The target is the LIM zinc-binding domain of Hillarin from Drosophila melanogaster, with the sequence: STCLRCSETVYQVDRVGPLKDFTFFHSGCFKCVHCGTKLTLKTYFNNQHKQDDKEVYCSSHVPKSGPG

The site consists mostly of loops, where cysteines and histidines lie among polar and charged side chains. The binder is an antibody Fv, numbered sequentially along each chain, that starts as: VH: QVQLVQSGAEVKKPGSSVKVSCKASGYTNKNSLYSWVRQAPGQGLEYLGIIIQKTGTDNYNEKFKGRVTITADKSTSTAYMELSSLRSEDTAVYYCARRSLFADPLDNNDEVWGQGTMVTVSS VL: DVVMTQSPLSLPVTLGQPASISCRSSQSLDKYDVDDVLYWFQQRPGQSPRRLIYKVPARTSGVPDRFSGSGSGTDFTLKISRVEAEDVGVYYCMQTIYPARTFGQGTKLEIK

Structure prediction before any mutation:
Amino acid sequence: STCLRCSETVYQVDRVGPLKDFTFFHSGCFKCVHCGTKLTLKTYFNNQHKQDDKEVYCSSHVPKSGPG
Amino acid sequence: QVQLVQSGAEVKKPGSSVKVSCKASGYTNKNSLYSWVRQAPGQGLEYLGIIIQKTGTDNYNEKFKGRVTITADKSTSTAYMELSSLRSEDTAVYYCARRSLFADPLDNNDEVWGQGTMVTVSS
Amino acid sequence: DVVMTQSPLSLPVTLGQPASISCRSSQSLDKYDVDDVLYWFQQRPGQSPRRLIYKVPARTSGVPDRFSGSGSGTDFTLKISRVEAEDVGVYYCMQTIYPARTFGQGTKLEIK
């Protein structure tokens, strides 16, 4: 498995996931892609407006409306 | 050090569109978040929107939704802002800014601004 | 929209003396246990803005330690412990919690 954020191998002891479309993160990489605030499995959000966006966001920075 | 160079000044008629470019030079292999901000003459700063280069994910100030489009070309390290249906109140200096996506000790989470692009909208 | 209100709007300061700029938001910025809530920018005459403080109180790399940011909720402050000639310019706060990120109206710092 590879970390979506840093593209390095994720081992079981340090793994967050599988998430949307079988994505994985290192626990240390599981931060809002916009602001870097630490996330948990209860606090992260996916972008609901762009299917190919597999990144994770905090509630403040998750896109609230899609393109257009 | 990363530097941002924006395209040159533009004079536009009401109803037309403008597309401003913002080219990052220097150390450019990191994933980036680009922001666009404008400043009308003698006025303060106003936020337009962002794009996350890695995913193409964009987010806009609702005031400009439908008129502004922000894009990024990873291969050329260039971000773009296009504003359509121009009005006289859109006359401003348009700035781009760039930073790394997340805190990385090696990146220092720096933010760099371009020199600005004057866009004048007049009849 | 969240309105950011700065005071004072004009700030004449004697060289070597401290300066303090207030920024107040119309809504609390202490939402969702998120660190990235408030930034401070400096715009020197004829130049592009420069980020001084991000995620109050963190300083951007290369910003002198005479600049400090503090505050939470609705009330935030930028302090300059000893004003130098190079500090002349306009200072803006910006909230980043709500989607329509908004700036204060600016504080013009001048040497008197």
């Amino acid at each position: 498995s590879t970390c979506l954020r840093c593209s390095e191998t994720v081992y079981q002891v340090d793994r967050v996931g599988p998430l949307k479309d079988f994505t994985f993160f290192h626990s240390g990489c599981f931060k809002c892609v916009h602001c870097g605030t630490k996330l948990t499995l209860k606090t992260y959000f996916n972008n609901q407006h762009k299917q190919d966006d597999k990144e994770v966001y905090c509630s403040s920075h998750v896109p609230k409306s899609g393109p257009g | 050090q990363v530097q941002l160079v924006q395209s040159g000044a533009e004079v536009k008629k009401p109803g037309s569109s403008v597309k401003v470019s913002c080219k990052a030079s220097g150390y450019t292999n990191k994933n980036s978040l680009y922001s666009w901000v404008r400043q009308a003459p003698g006025q303060g700063l106003e936020y337009l929107g962002i794009i996350i280069q890695k995913t193409g994910t964009d987010n806009y100030n609702e005031k400009f939704k439908g008129r502004v489009t922000i894009t990024a070309d990873k291969s050329t390290s260039t971000a773009y802002m296009e504003l359509s249906s121009l009005r006289s109140e859109d006359t401003a200096v348009y700035y781009c800014a760039r930073r790394s996506l997340f805190a990385d000790p090696l990146d220092n989470n720096d933010e760099v601004w371009g020199q600005g692009t004057m866009v004048t909208v007049s009849s | 929209d969240v309105v950011m209100t700065q005071s004072p709007l004009s700030l004449p300061v004697t060289l070597g003396q401290p300066a303090s700029i207030s920024c107040r938001s119309s809504q609390s910025l202490d939402k969702y246990d998120v660190d990235d809530v408030l930034y401070w920018f400096q715009q020197r005459p004829g130049q592009s803005p420069r980020r001084l403080i991000y995620k109050v109180p963190a300083r951007t790399s290369g910003v002198p330690d005479r600049f400090s940011g503090s505050g939470s909720g609705t009330d935030f402050t930028l302090k300059i412990s000893r004003v130098e000639a190079e500090d002349v310019g306009v200072y803006y706060c910006m909230q980043t919690i709500y989607p329509a990120r908004t700036f204060g109206q600016g504080t013009k710092l001048e040497i008197k």

All structures and outcomes here are computed predictions, and none is an experimental measurement. The starting design has no reliably predicted position on the target and serves as the first running best.

Trial 1 makes heavy-chain I52L, K54Y, T55Y and T57K, and computed binding goes down. CDR-H2 gains two bulky aromatic rings and has its positive charge moved, but neither version docks reliably, so contacts cannot explain the decline.

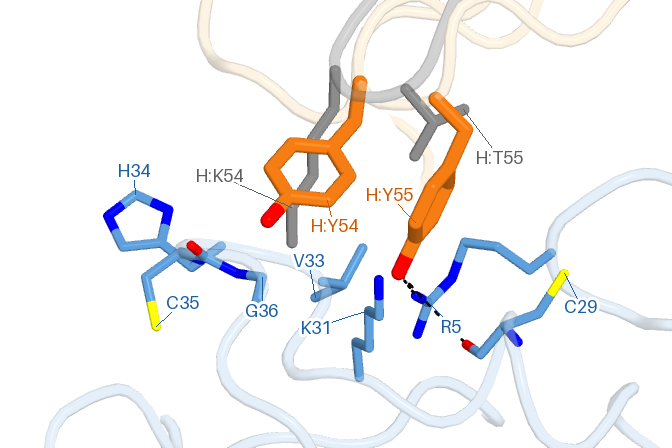
Heavy-chain K54Y and T55Y, with the old binder overlaid on the new pose, showing old side chains in gray, new ones in orange and target residues, including Arg5, Val33 and His34, in blue. Dashes in these pictures mark polar contacts in a single prediction; the description keeps to bonds found in a majority of the models.

In trial 2, heavy-chain T55R and R99Q with light-chain V34T also send computed binding down. An arginine leaves CDR-H3, another enters CDR-H2, and CDR-L1 becomes more polar. The placement stays uncertain.

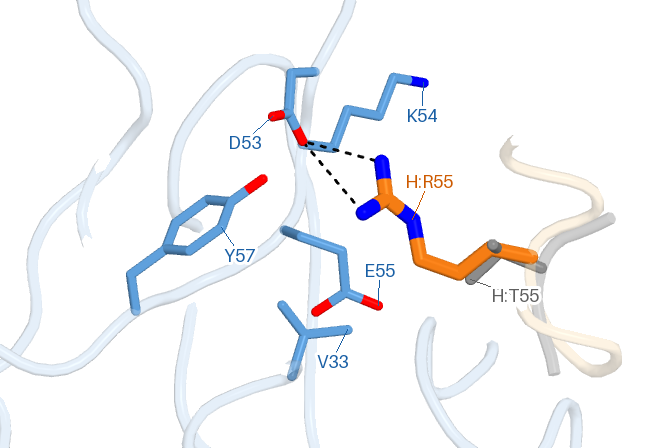
Heavy-chain T55R in overlay, with target Val33, Asp53, Glu55 and Tyr57.

Trial 3 combines heavy-chain R99T and F102G with light-chain I97T and R101A; computed binding falls. CDR-H3 and CDR-L3 each lose a positive charge and a hydrophobic side chain, with no dependable structure to show which matters.

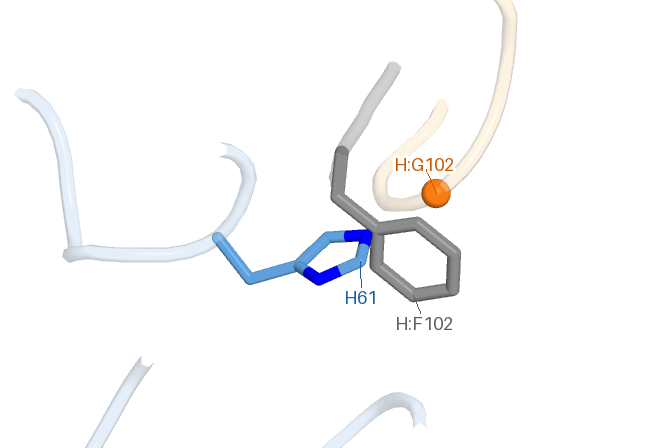
Heavy-chain F102G in overlay, with target His61.

With heavy-chain R99G and F102N and light-chain R101H, trial 4 lowers computed binding too. The same two arginines and phenylalanine give way to different, smaller residues, and the interface remains undefined.

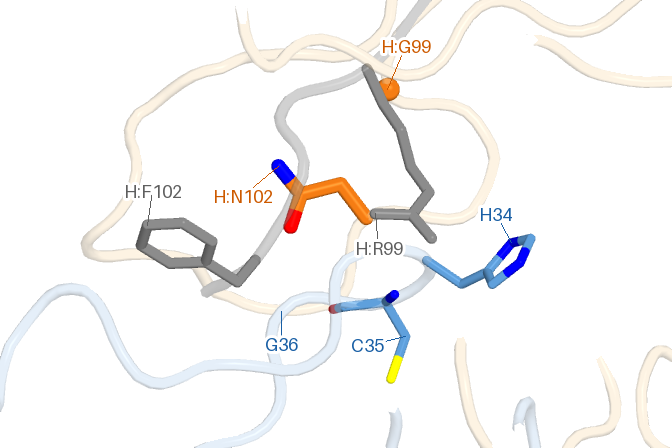
Heavy-chain F102N and R99G in overlay, with target His34, Cys35 and Gly36.

Trial 5 introduces heavy-chain I52M and L101Y and light-chain T96N and R101T, and computed binding drops. A more flexible side chain in CDR-H2, an extra ring in CDR-H3 and neutral polar replacements in CDR-L3 yield no settled orientation.

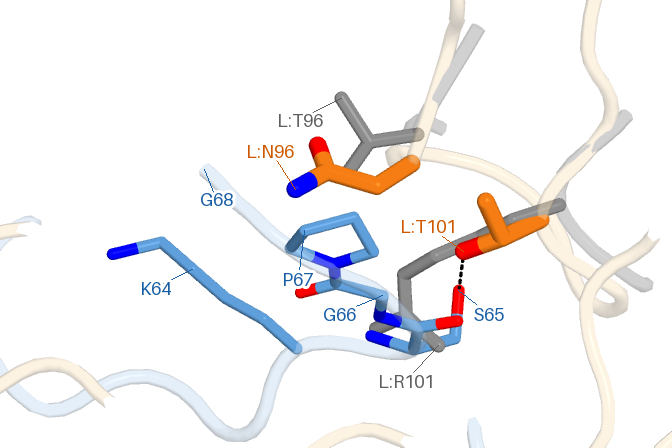
Light-chain R101T and T96N in overlay, with target Lys64 through Gly68.

Heavy-chain T57L, R99M and F102Y join light-chain P99G in trial 6, where computed binding goes down. The heavy-chain loops gain two aliphatic side chains and CDR-L3 loses a rigid proline, but the docking is too uncertain to interpret.

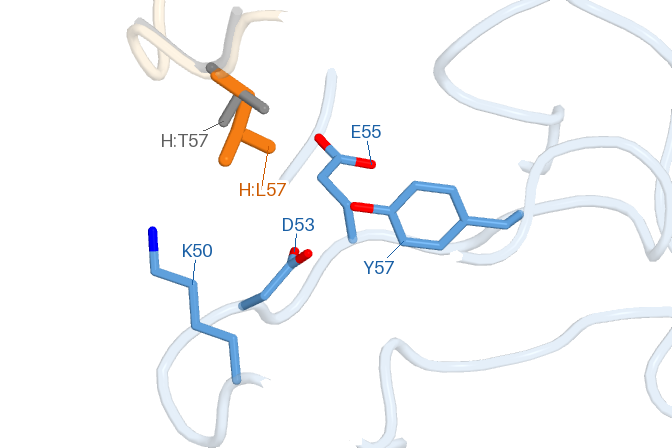
Heavy-chain T57L in overlay, with target Lys50, Asp53, Glu55 and Tyr57.

Trial 7 makes heavy-chain N59Q and L101Y and light-chain K55F, and computed binding declines. A longer amide in CDR-H2 and aromatic rings in CDR-H3 and CDR-L2 leave the contacts unresolved.

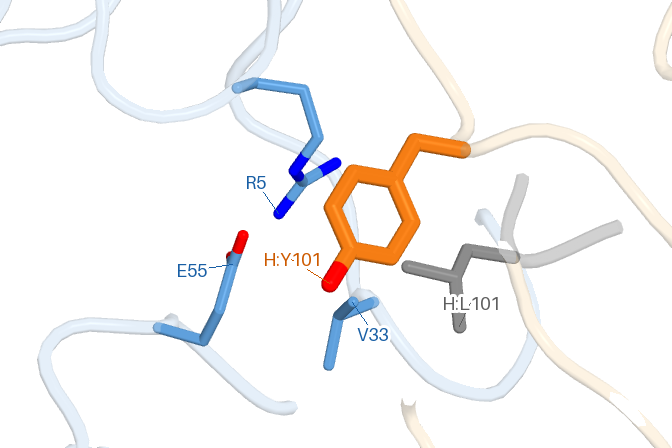
Heavy-chain L101Y with target Arg5, Val33 and Glu55.

In trial 8, heavy-chain L33T, R99S and F102D with light-chain D36G bring computed binding down. Side chains shrink in CDR-H1, CDR-H3 and CDR-L1, again without a trustworthy complex. The starting design is still the running best.

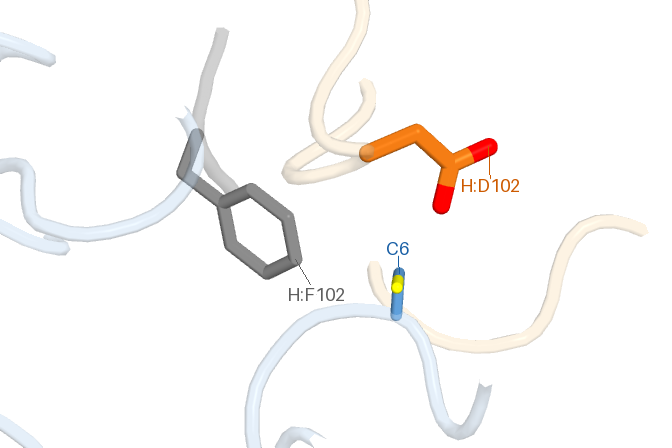
Heavy-chain F102D in overlay, with target Cys6.

Trial 9 pairs heavy-chain R99T with light-chain D36S, and computed binding goes up. The Fv now takes a defined position, although neither the new CDR-H3 threonine nor the new CDR-L1 serine touches the target consistently. The effect is presumably indirect, perhaps through loop shape. The same R99T was part of the decline in trial 3, so it does not guarantee a gain, and neither mutation can be credited alone. Both are carried forward.

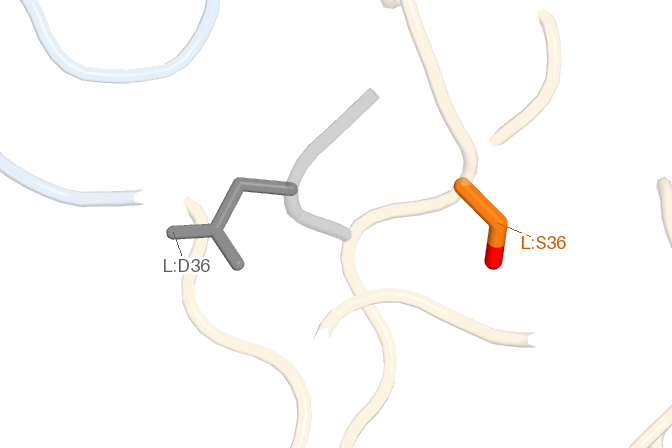
Light-chain D36S in overlay, with no target residue near enough to draw.

Trial 10 adds heavy-chain A103R and light-chain T96N and I97T; computed binding rises. In CDR-H3, heavy-chain Ala103 only grazes target Arg5, Cys6 and Cys29, whereas the long, positive arginine forms a salt bridge with target Asp14 and rests against His26 and Cys29.

In CDR-L3, light-chain Asn96 keeps the backbone hydrogen bond that threonine makes to target His61. Its amide, both donor and acceptor, adds bonds to that histidine and to the backbone of target His34. Light-chain Thr97 makes a backbone hydrogen bond to target Ser60, which isoleucine only brushes. Light-chain Lys31 and Val34 also engage that serine, while heavy-chain Leu33 leaves target His34. The richer polar network plausibly explains the gain, and all three mutations enter the running best.

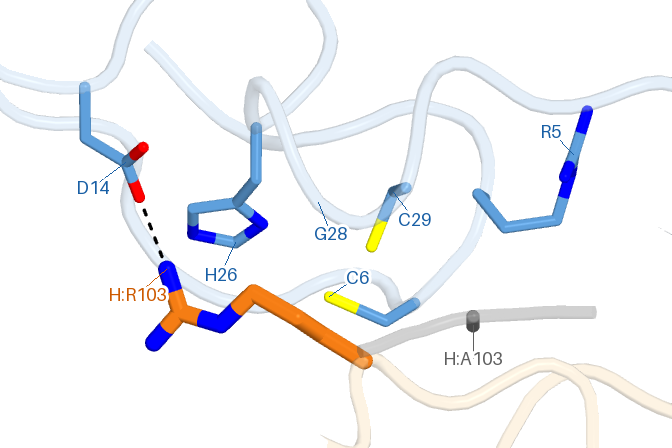
Heavy-chain A103R with target Arg5, Cys6, Asp14, His26 and Cys29.

Heavy-chain D107E and light-chain K31Y and V34L leave computed binding about level in trial 11. Heavy-chain Asp107 in CDR-H3 has a salt bridge to target Lys31 that the longer glutamate loses. In CDR-L1, light-chain Tyr31 trades a hydrogen bond to target Ser60 for packing against Ser59 and Ser60, and light-chain Leu34 keeps target Cys58 while exchanging Ser60 for Thr37. New contacts, including a salt bridge from heavy-chain Lys30 to target Glu8, may offset the losses. The mutations are not kept.

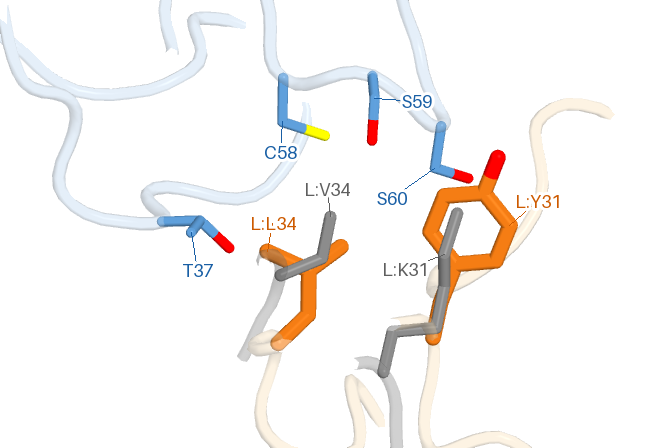
Light-chain V34L and K31Y with target Thr37, Cys58, Ser59 and Ser60.

Trial 12 makes heavy-chain N31E and light-chain V34F, K55H and N96L, and computed binding goes down sharply. In the running best, heavy-chain Asn31 and light-chain Lys55 and Asn96 hydrogen-bond to the target backbone at Arg5, Gly36 and His34, respectively, while light-chain Val34 lies against target Cys58 and Ser60. The variant can no longer be placed reliably. Glutamate and leucine side chains lack the amide's hydrogen-bond donor, histidine has less reach than lysine, and phenylalanine may be too large, so any of the four could contribute. All are discarded.

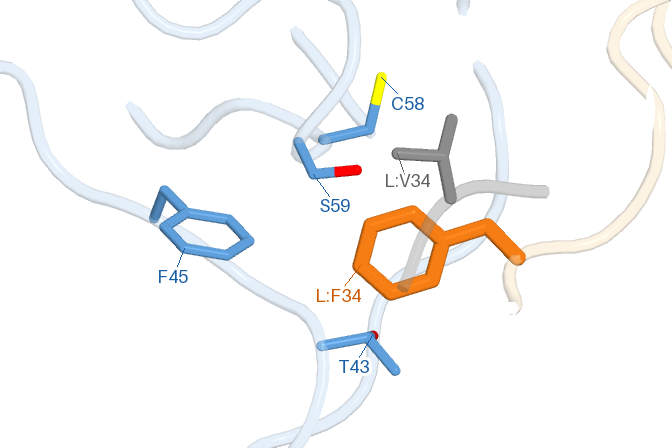
Light-chain V34F in overlay, with target Thr43, Phe45, Cys58 and Ser59.

With heavy-chain T57V, S100N and P105D and light-chain V37Q, computed binding in trial 13 is essentially unchanged. Lacking threonine's hydroxyl, heavy-chain Val57 still touches target Asp53 but loses the hydrogen bond. Heavy-chain positions 100 and 105 have no lasting contact before or after, and light-chain Gln37 sits against target Cys35 as valine does. Heavy-chain Phe102 gains contacts with target Arg5, His34 and Cys35, possibly compensating as heavy-chain Asn31 and Lys54 also lose hydrogen bonds. The running best stands.

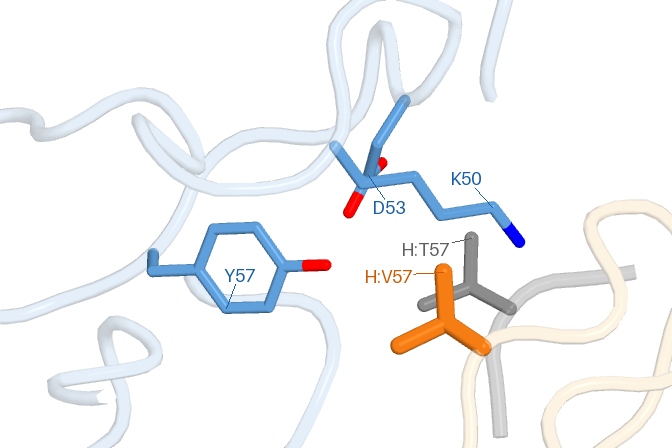
Heavy-chain T57V with target Lys50, Asp53 and Tyr57.

Trial 14 combines heavy-chain I50N with light-chain D33E, T97D and R101T, and computed binding holds about steady. Heavy-chain position 50 loses most of its packing against target His34, and light-chain position 101 loses its faint contact there, but heavy-chain Leu33 and Ile52 now meet that histidine. Light-chain Glu33 reaches target Thr43 where aspartate skims Thr37, and light-chain Asp97 bonds to target Ser60 through its side chain instead of its backbone. Contacts seem merely redistributed, and nothing is carried forward.

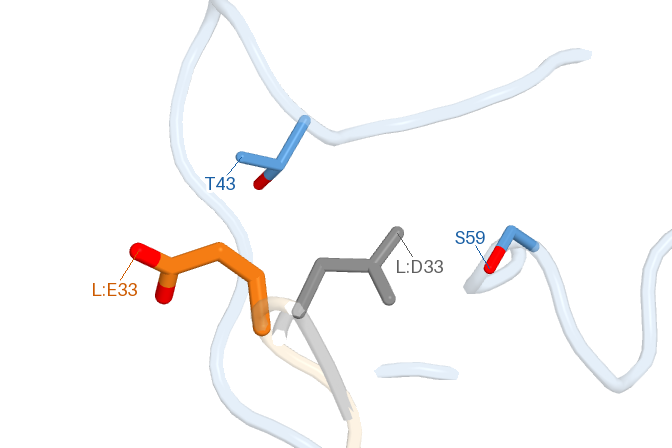
Light-chain D33E with target Thr43 and Ser59.

In trial 15, light-chain D33Y, V34T and D35H take computed binding down. Light-chain Tyr33 reaches target Thr43, but the more polar light-chain Thr34 meets target Thr37 in place of Cys58 and Ser60. Light-chain His35 loses the aspartate's packing and backbone hydrogen bond to target Thr37, and light-chain Thr97 releases target Ser60. Rewriting three adjacent residues, two of them acidic, may unseat CDR-L1, outweighing a few new heavy-chain contacts. The running best is retained.

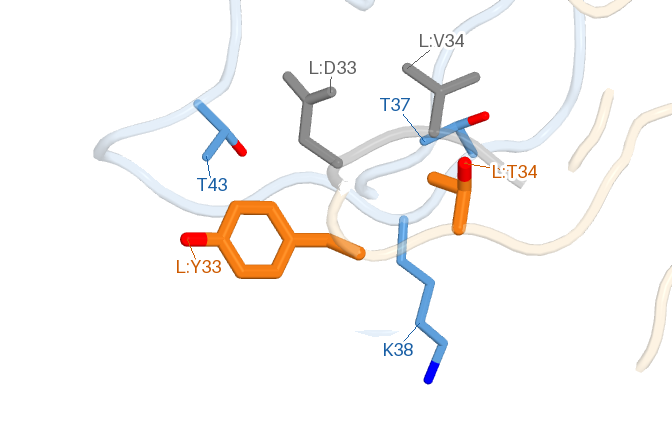
Light-chain V34T and D33Y in overlay, with target Thr37, Lys38 and Thr43.

Trial 16 introduces heavy-chain K30T, Y34I, K54R and P105D, and computed binding goes up. Heavy-chain Arg54, a long, positive donor like lysine, preserves hydrogen bonds to target Ser7 and the Leu4 backbone. The two CDR-H1 positions have no stable contact in either form, and heavy-chain Asp105 only just reaches target Gly28 and Lys31. These contacts explain little, and the benefit may lie elsewhere: heavy-chain Ile52 settles against target His34 and Tyr57, and heavy-chain Thr55 against target Asp53, although some packing with target Cys29 and His61 is lost. The four mutations are kept as a group.

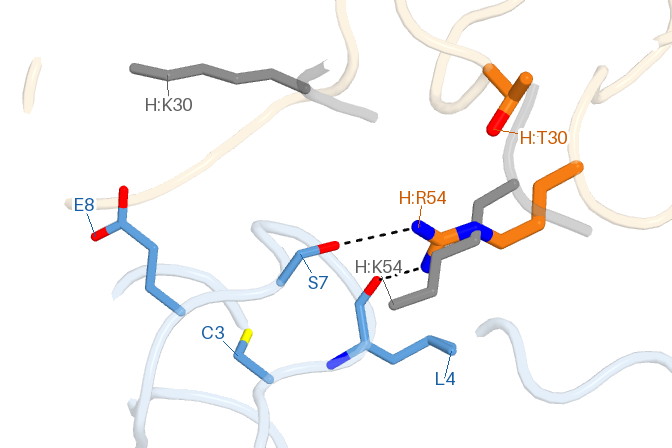
Heavy-chain K54R and K30T with target Cys3, Leu4, Ser7 and Glu8.

Heavy-chain I52S, T57N and F102Y make up trial 17, and computed binding falls steeply. Small, polar heavy-chain Ser52 loses all of isoleucine's packing against target Val33, His34 and Tyr57. Heavy-chain Phe102 lies against target Lys31, Cys35 and Gly36 and makes a backbone hydrogen bond to target Arg5, whereas tyrosine merely grazes that arginine. Heavy-chain Asn57 keeps a hydrogen bond to target Asp53 and adds others to Asn47 and Tyr57, which apparently cannot replace the lost hydrophobic contacts. None of the mutations is adopted.

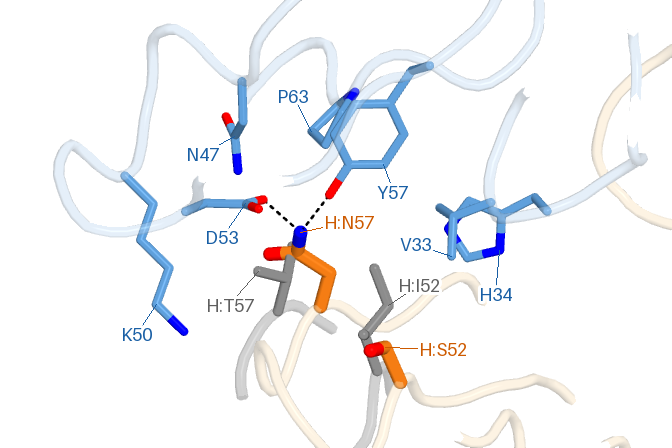
Heavy-chain T57N and I52S with target Val33, His34, Asn47, Asp53 and Tyr57.

The overall best is the design from trial 16, with a confidently predicted interface and computed binding far above that of the start. It carries heavy-chain K30T, Y34I, K54R, R99T, A103R and P105D and light-chain D36S, T96N and I97T, giving: VH: QVQLVQSGAEVKKPGSSVKVSCKASGYTNTNSLISWVRQAPGQGLEYLGIIIQRTGTDNYNEKFKGRVTITADKSTSTAYMELSSLRSEDTAVYYCARTSLFRDDLDNNDEVWGQGTMVTVSS VL: DVVMTQSPLSLPVTLGQPASISCRSSQSLDKYDVDSVLYWFQQRPGQSPRRLIYKVPARTSGVPDRFSGSGSGTDFTLKISRVEAEDVGVYYCMQNTYPARTFGQGTKLEIK

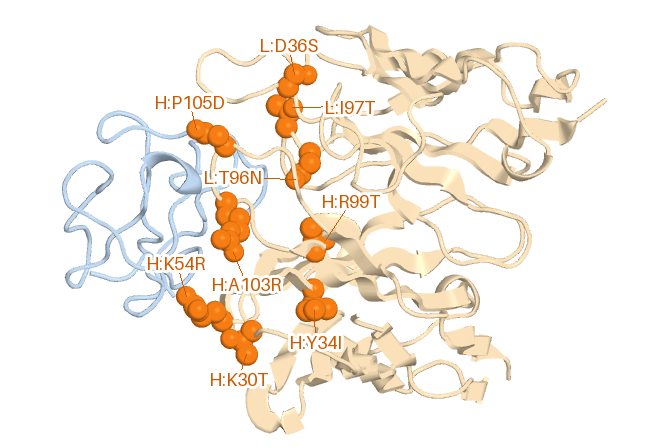
The final complex, with the target pale blue, the binder pale orange and side chains that differ from the start as orange spheres.

Against this target, the predictions favor a hydrophobic center surrounded by hydrogen bonds, though every preference is inferred from grouped mutations. Heavy-chain Ile52, Leu101 and Phe102 supply aliphatic and aromatic surface for target Lys31, Val33 through Gly36, and Tyr57. Donor side chains at heavy-chain Asn31 and Arg54 and light-chain Lys55 and Asn96 suit the exposed backbone of the target's loops. A long, positive residue at heavy-chain position 103 finds a target carboxylate, Asp14 when introduced and Glu8 in the final design. Heavy-chain Thr55 and Thr57 meet target Asp53, while light-chain Lys31, Val34, Asp35 and Thr97 cover target Thr37, Cys58 and Ser60. Away from direct contact, the predictions favor small, neutral residues at heavy-chain position 99 and light-chain position 36 together.

They disfavor sets of mutations that trade the central packing for polar contacts, strip the donors facing the target backbone, or replace light-chain Val34 with an aromatic or polar residue alongside other interface changes.